The target was the NadR/Ttd14 AAA domain-containing protein from Bacteroidota, possibly a single domain of it. Every structure here was modelled, and each verdict on binding is a prediction drawn from the modelled interface, not a measurement.

Target sequence: MLWFLCYKRLNYPKKHIITGAPGTGKTTLIEALKAEGYPCMPEVSRQVIILEQQSGSTGTPWQDIVRFADLVFHGFLGGVAAYPEALFTDRSPIDLIAYLYLEGKPIFKELDQYPYSEKFRKRVFFAPTWESIYHPDEQRQQDFAYCLELEGALVNVYTERSFELVYLPKEPVAQRVTFVKRHLENGTNH

Starting design: MDEILEKLEEMIKEPELKNRANALYIAYQNYLEEAEKTGEKDEEILKNIKEAFDELYKRWEKLQ

This is the structural model for those sequences.
């Protein structure tokens, strides 16, 4: 009995990462997958930003990206413990490496040495930057350029760590959900 | 060879610009591959890539 419970805890499935630059429809896709009963580990970074701003602290991406990354990383570790059966994660600590890379900041040891290949499926669903989702006004065009740079950084850090990016189609959320369900690894064995 | 890609390869050699130039190189390379695959050019993406490129190019010129 006790041995079997320990075994189940140690053999929770590897998670599929869903990532991409902001404004790519990722949140809508995550909510749609949850609505179909797929357990998803929630995003950590938004809660970190809220708590830092409420406490008057500096751990936001625009104030102190290294502090932000540290807080989000440790929040992610807590999320793994709280959602061990989650099939999908909304981003991963590799996203923090991309933010640090783009800002020219060092990658702290715990973030670098985390066992990504043991915790995540090799296939990562990537939400591409997509003009028709983004608002076509001049103010958002500058934000759009940043999102393209971040997209490039994400591609770089995921591929350097031997992940396979599977690009989500530039289609409405229902077809993206169908795509994800069809592209779950045949070896995932649900 | 694409002129933007060639210049980005040169900018990647500058330590101060390396990461941003490499990220933009990958983003532009992905754009070109998608455009070839689909036969469609997303003009808004191209415009924003060129804007990001122009910003980096100005910084690169100052380092020369």
């Amino acid at each position: 009995m006790l041995w079997f419970l320990c075994y189940k805890r140690l053999n929770y499935p590897k998670k599929h990462i869903i990532t991409g630059a902001p404004g790519t429809g990722k949140t809508t896709l995550i909510e749609a997958l949850k609505a179909e009963g797929y357990p998803c580990m929630p995003e950590v970074s938004r809660q970190v930003i809220i708590l830092e701003q409420q406490s008057g602290s500096t751990g936001t991406p625009w104030q102190d990206i290294v502090r932000f990354a540290d807080l989000v990383f440790h929040g992610f570790l807590g999320g793994v413990a709280a959602y061990p059966e989650a099939l999908f994660t909304d981003r991963s600590p590799i996203d923090l490496i991309a933010y640090l890379y783009l800002e020219g900041k060092p990658i702290f040891k715990e973030l670098d040495q985390y066992p990504y290949s043991e915790k995540f499926r090799k296939r990562v669903f990537f939400a591409p930057t997509w003009e028709s989702i983004y608002h076509p006004d001049e103010q958002r065009q500058q934000d759009f350029a940043y999102c393209l740079e971040l997209e490039g950084a994400l591609v770089n850090v995921y591929t350097e760590r031997s992940f396979e990016l599977v690009y989500l189609p530039k289609e409405p959320v229902a077809q993206r959900v169908t795509f994800v369900k069809r592209h779950l690894e045949n070896g995932t064995n649900h | 060879m694409d002129e933007i890609l060639e210049k980005l390869e040169e900018m990647i050699k500058e330590p101060e610009l390396k990461n941003r130039a490499n990220a933009l190189y990958i983003a532009y390379q992905n754009y070109l591959e998608e455009a070839e695959k689909t036969g469609e050019k997303d003009e808004e993406i191209l415009k924003n890539i060129k804007e990001a490129f122009d910003e980096l190019y100005k910084r690169w010129e100052k380092l020369q």

The 64-residue minibinder lay against the target with its second and third helices. On helix 2, Asn19, Asn22 and Asn30 made hydrogen bonds, Arg20 paired with the target's Glu149, and Ala23 and Ile26 rested around the target's Gly152. On helix 3, Glu44, Ile45 and Asn48 gathered around the target's Phe144.

All substitutions below are in the binder. Residues numbered above 64 are the target's, and its lower-numbered residues are identified as such.

## Variant 1

With alanine in place of Arg20 and leucine in place of Glu34, the modelled interface deteriorated sharply. No reliable pose emerged. Arg20 had lain against Leu102 and formed a salt bridge with Glu149, which alanine cannot do. Since Glu34 had no steady contact, losing arginine was the likelier cause.

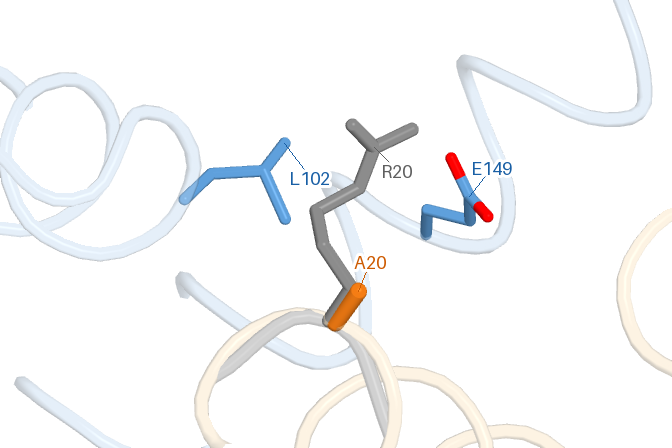
Alanine in place of Arg20, overlaid on the earlier pose near Leu102 and Glu149, with the old side chain gray, the new orange and target residues blue. In every panel, a dashed line is a polar contact in that particular model; the text goes by what most predictions agree on, which may be fewer bonds.

## Variant 2

Aspartate in place of Glu34 and valine in place of Ile45 came out ahead in the prediction. Asp34 formed a salt bridge with Lys170 that glutamate had lacked, perhaps because the shorter chain positioned its charge better. Val45 kept isoleucine's hydrophobic contacts with Phe144 and Leu148. The pair entered the baseline together, their contributions unresolved.

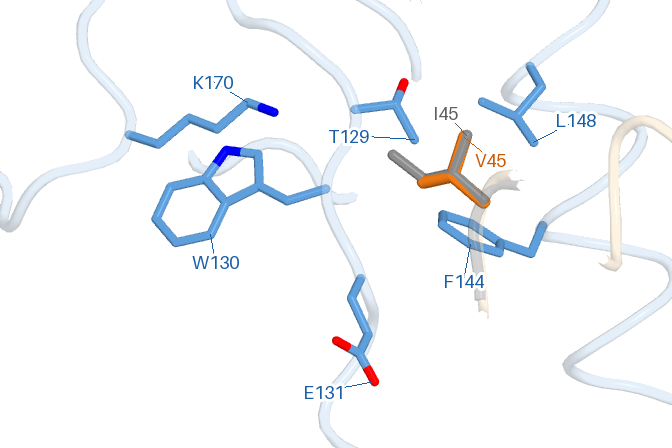
Valine in place of Ile45, with Trp130, Phe144, Leu148 and Lys170.

## Variant 3

Aspartate in place of Asn19 and glutamate in place of Asp34 made predicted binding weaker. The binder adopted another pose, where Asp19 touched His74 near the like charges of Asp70 and Glu110, and Glu34 paired with the target's Lys34. Losing Asn19's hydrogen bond to the Tyr101 backbone and the bridge to Lys170 could each have mattered. The baseline stood.

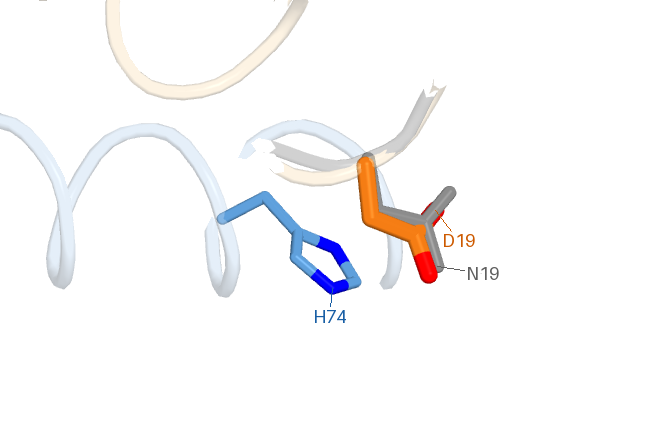
Aspartate in place of Asn19 near His74, with the old binder overlaid on the new pose.

## Variant 4

Glutamine in place of Arg20 and glutamate in place of Asp42 fell far behind in the prediction. The binder relocated, with Gln20 against the target's Trp3 and Glu42 only grazing Tyr83. Neutral glutamine could not reproduce the Glu149 salt bridge, and Asp42's hydrogen bond to the Glu131 backbone also disappeared. Neither substitution was kept.

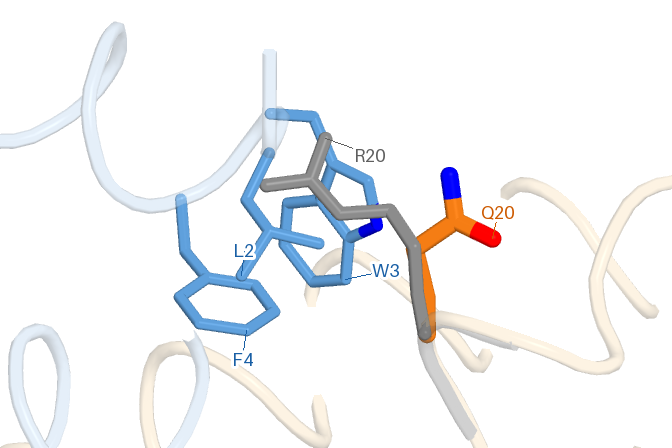
Glutamine in place of Arg20 by the target's Leu2, Trp3 and Phe4, with the old binder overlaid on the new pose.

## Variant 5

The substitutions were glutamate in place of Asn30 and lysine in place of Ile49, and the modelled interaction got much weaker. The binder found no dependable placement. Asn30 had hydrogen-bonded to Tyr167, while Ile49 had brushed Leu148. Introducing charge beside these uncharged residues may have been costly, and the pair was dropped.

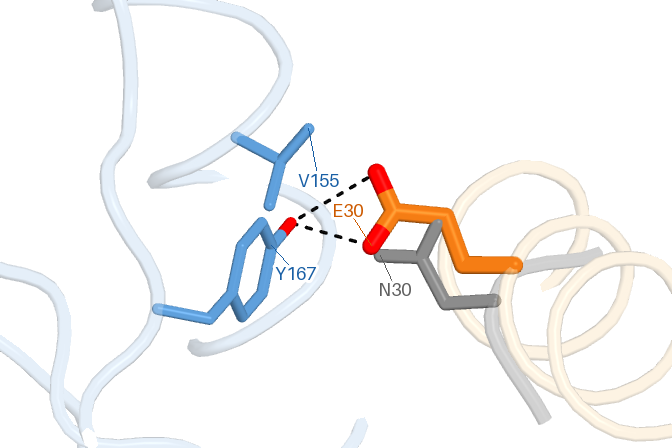
Glutamate in place of Asn30, with Val155 and Tyr167.

## Variant 6

With histidine in place of Ile26 and glutamine in place of Glu44, predicted binding was far weaker. The pose became uncertain. Ile26 had covered Gly152, Val155 and Asn156, a surface that a polar ring probably fits poorly. Glu44 had touched Glu131, His135 and Phe144, so its replacement may also have contributed.

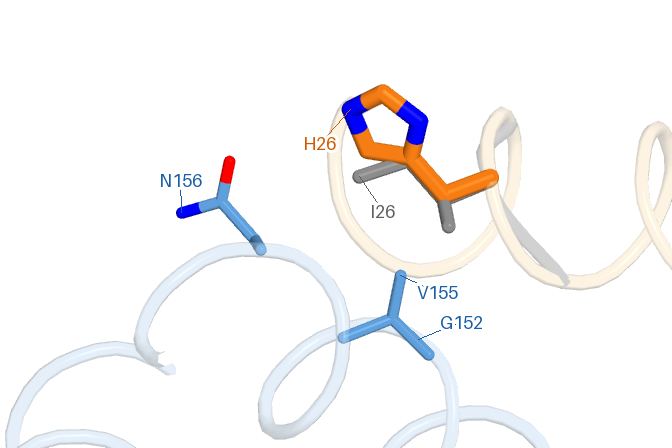
Histidine in place of Ile26, overlaid on the earlier pose by Gly152, Val155 and Asn156.

## Variant 7

Valine in place of Ile26 and serine in place of Asp42 caused the modelled interface to deteriorate greatly. Val26 still met Gly152 and Val155 but no longer reached Asn156, and Asn22 lost its hydrogen bonds to Tyr101 and Asn156. Ser42 hydrogen-bonded to Glu131 without aspartate's like charge, but that did not rescue the variant. Isoleucine's extra carbon may have helped seat helix 2.

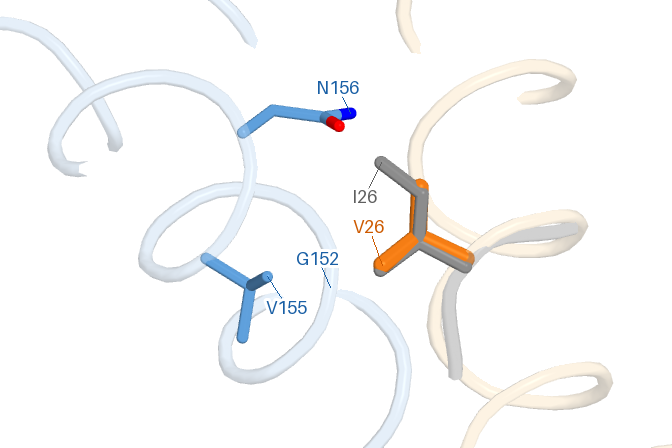
Valine in place of Ile26, with Gly152, Val155 and Asn156.

## Variant 8

Threonine in place of Ala23 and glutamine in place of Val45 left the design far behind the baseline in the prediction. No convincing complex formed. Ala23 had sat against Gly152 and Ala153, where a branched side chain might crowd the helices. Glutamine brought a polar amide to the position that had met hydrophobic Phe144 and Leu148. Either could explain the loss.

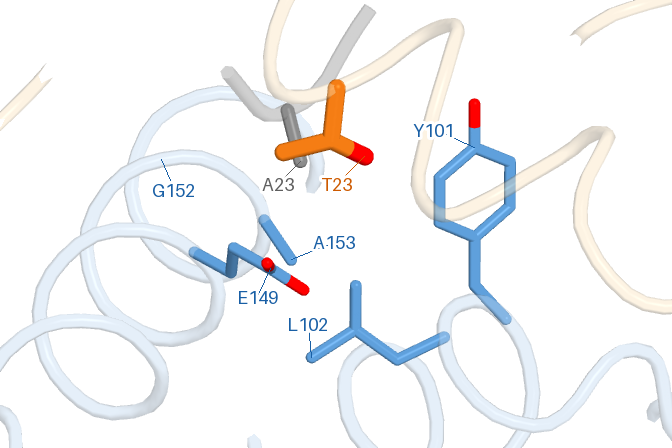
Threonine in place of Ala23, with Glu149, Gly152 and Ala153.

## Variant 9

With serine in place of Lys47 and leucine in place of Ile49, the modelled interaction got weaker. Serine gave up lysine's faint contact with Gln141. Leu49 settled more fully against Leu148 and Val45 reached Trp130, but Asn48 lost its hydrogen bond to the Ala145 backbone. The added packing brought no net benefit, and the baseline remained.

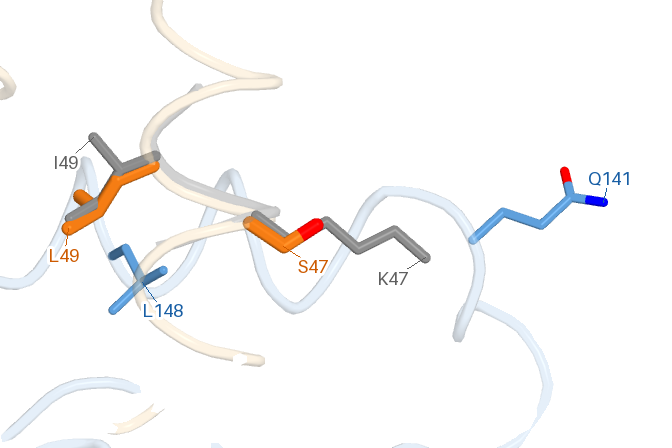
Leucine in place of Ile49 and serine in place of Lys47, with Gln141 and Leu148.

## Variant 10

Leucine in place of Asn48 and tyrosine in place of Ile49 left predicted binding about level. Leu48 traded Ala145, including its backbone hydrogen bond, for Tyr134 while retaining Phe144, and Tyr49 lay against Leu148. Elsewhere, the hydrogen bonds from Asn22 to Asn156 and from Asn30 to Tyr167 vanished. New packing seemed to offset lost polar contacts, and the baseline was unchanged.

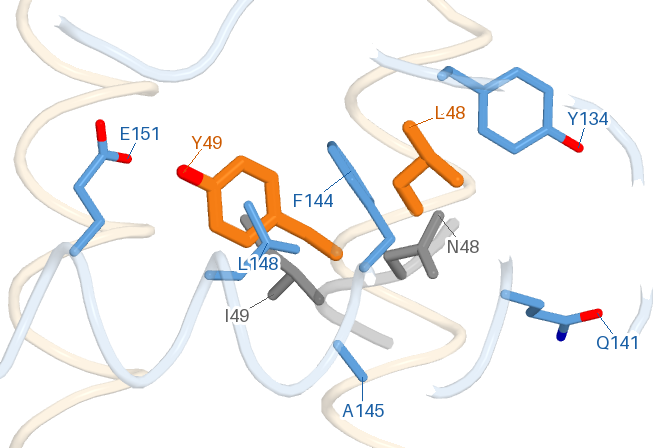
Leucine in place of Asn48 and tyrosine in place of Ile49, with Tyr134, Phe144, Ala145 and Leu148.

## Variant 11

Given methionine in place of Asn19 and valine in place of Ala23, the modelled interface deteriorated severely. The binder could not be placed with confidence. Methionine lacked the amide that had bonded to the Tyr101 backbone, and valine, like threonine, probably needed more room than Gly152 and Ala153 allowed.

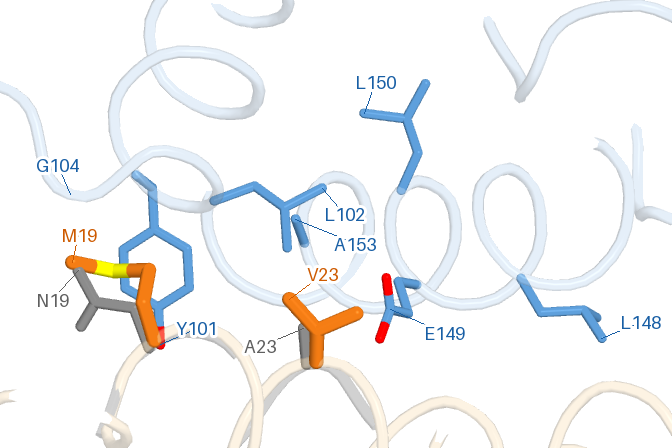
Valine in place of Ala23 and methionine in place of Asn19, overlaid on the earlier pose near Tyr101, Leu102 and Ala153.

## Variant 12

Glutamine in place of Arg20, this time with serine in place of Asp42, made predicted binding much weaker. The binder moved so that Gln20 touched the target's Leu2, while Ser42 had no lasting partner. Every replacement of Arg20 had now lost the original pose, suggesting that its charge helped anchor the binder, although none was tested alone.

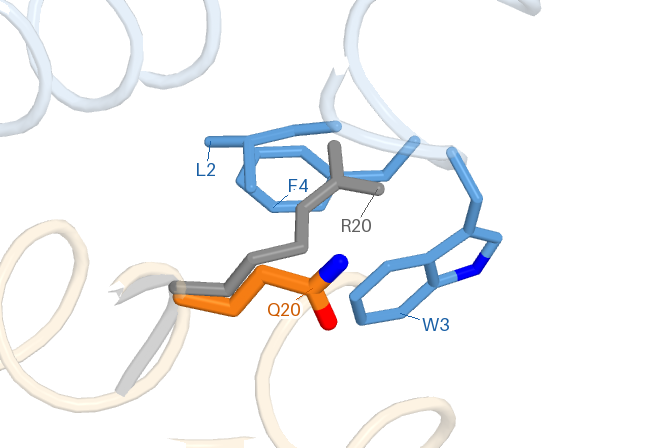
Glutamine in place of Arg20 near the target's Leu2, Trp3 and Phe4, with the old binder overlaid on the new pose.

## Variant 13

With leucine in place of Val45 and lysine in place of Glu55, the modelled interface improved. Leu45 kept Phe144 and Leu148, and neither residue at 55 contacted the target steadily. Ala23 gained contact with Glu149, Ile49 with Leu148 and Ala52 with Ala145, while Asn48 left Ala145 and Glu44 left Phe144. These exchanges did not clearly explain the gain, though lysine may have suited the site's acidic character. This became the baseline.

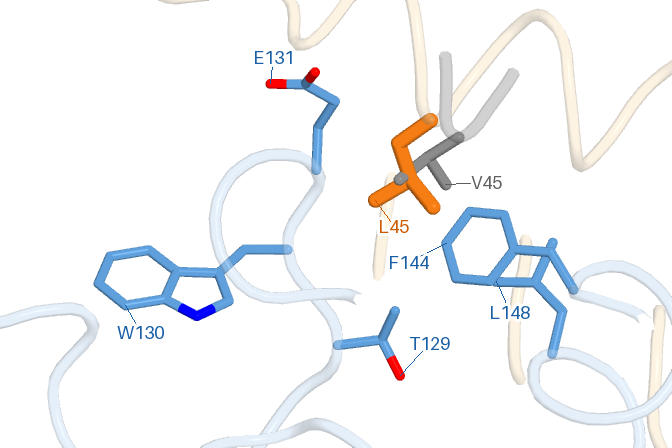
Leucine in place of Val45, with Trp130, Phe144 and Leu148.

## Variant 14

Leucine in place of Ala23 and phenylalanine in place of Asn48 came out far behind in the prediction. No trustworthy pose remained. Ala23 had fitted against Glu149, Gly152 and Ala153, and enlarging it again pointed to crowding. A bulky ring where Asn48 had touched Phe144 could have added to the problem.

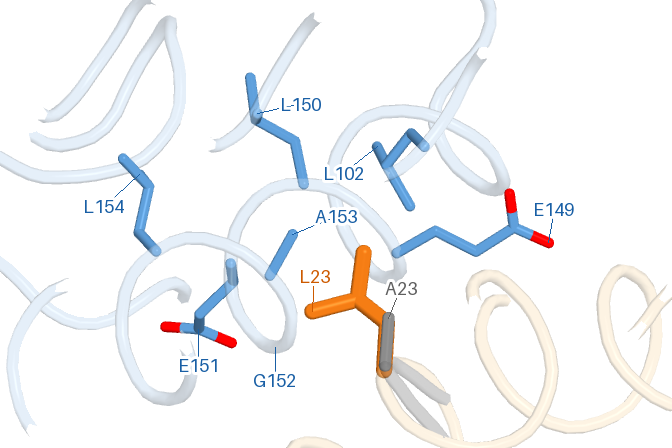
Leucine in place of Ala23, overlaid on the earlier pose by Glu149, Gly152 and Ala153.

## Variant 15

With valine in place of Leu45 and lysine in place of Glu51, the modelled interaction got stronger. Glu51 had lacked a steady partner, whereas Lys51 formed a salt bridge with Asp143 and lay against Ala145. Val45 touched Trp130 as well as Phe144 and Leu148, and Asn48 regained Ala145. The new charge pair was a plausible source of the gain, though not isolated. Both substitutions were kept.

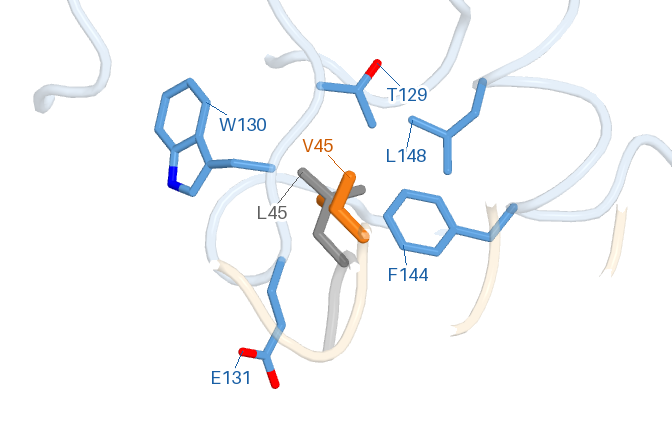
Valine in place of Leu45, with Trp130, Phe144 and Leu148.

## The best design

Variant 15 was the best overall, with a confidently modelled interface and far stronger predicted binding than the start. It carried Asp34, Val45, Lys51 and Lys55.

Final design: MDEILEKLEEMIKEPELKNRANALYIAYQNYLEDAEKTGEKDEEVLKNIKKAFDKLYKRWEKLQ

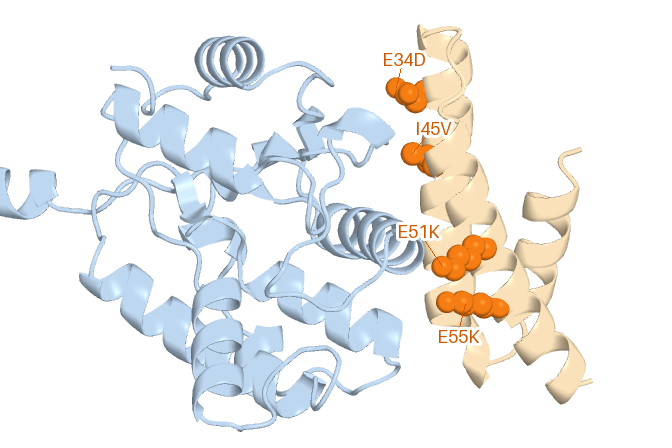
The final complex, with the target pale blue, the binder pale orange and side chains differing from the start as orange spheres.

## What the target wants

Substitutions came in pairs, so preferences at single positions remained inferences. On the binder's helix 2, the predictions favored tiny Ala23 against Gly152 and Ala153, with Ile26 covering Val155 and Asn156. Around these, they favored hydrogen-bonding amides: Asn19 for Tyr101, Asn22 for Tyr101 and Asn156, and Asn30 for Tyr167.

On helix 3, they favored an aliphatic residue at 45 against Phe144 and Leu148, with valine and leucine both serving. They also favored complementary charges: Arg20 for Glu149 and Glu103, Asp34 for Lys170, and Lys51 for Asp143. Asp42 was best retained despite its acidic neighbor Glu131.

The predictions argued against removing Arg20, enlarging Ala23, shortening Ile26, or placing polar or charged side chains at 26, 45 or 49. Extra hydrophobic packing at 48 and 49 offered no predicted advantage when hydrogen bonds were lost with it.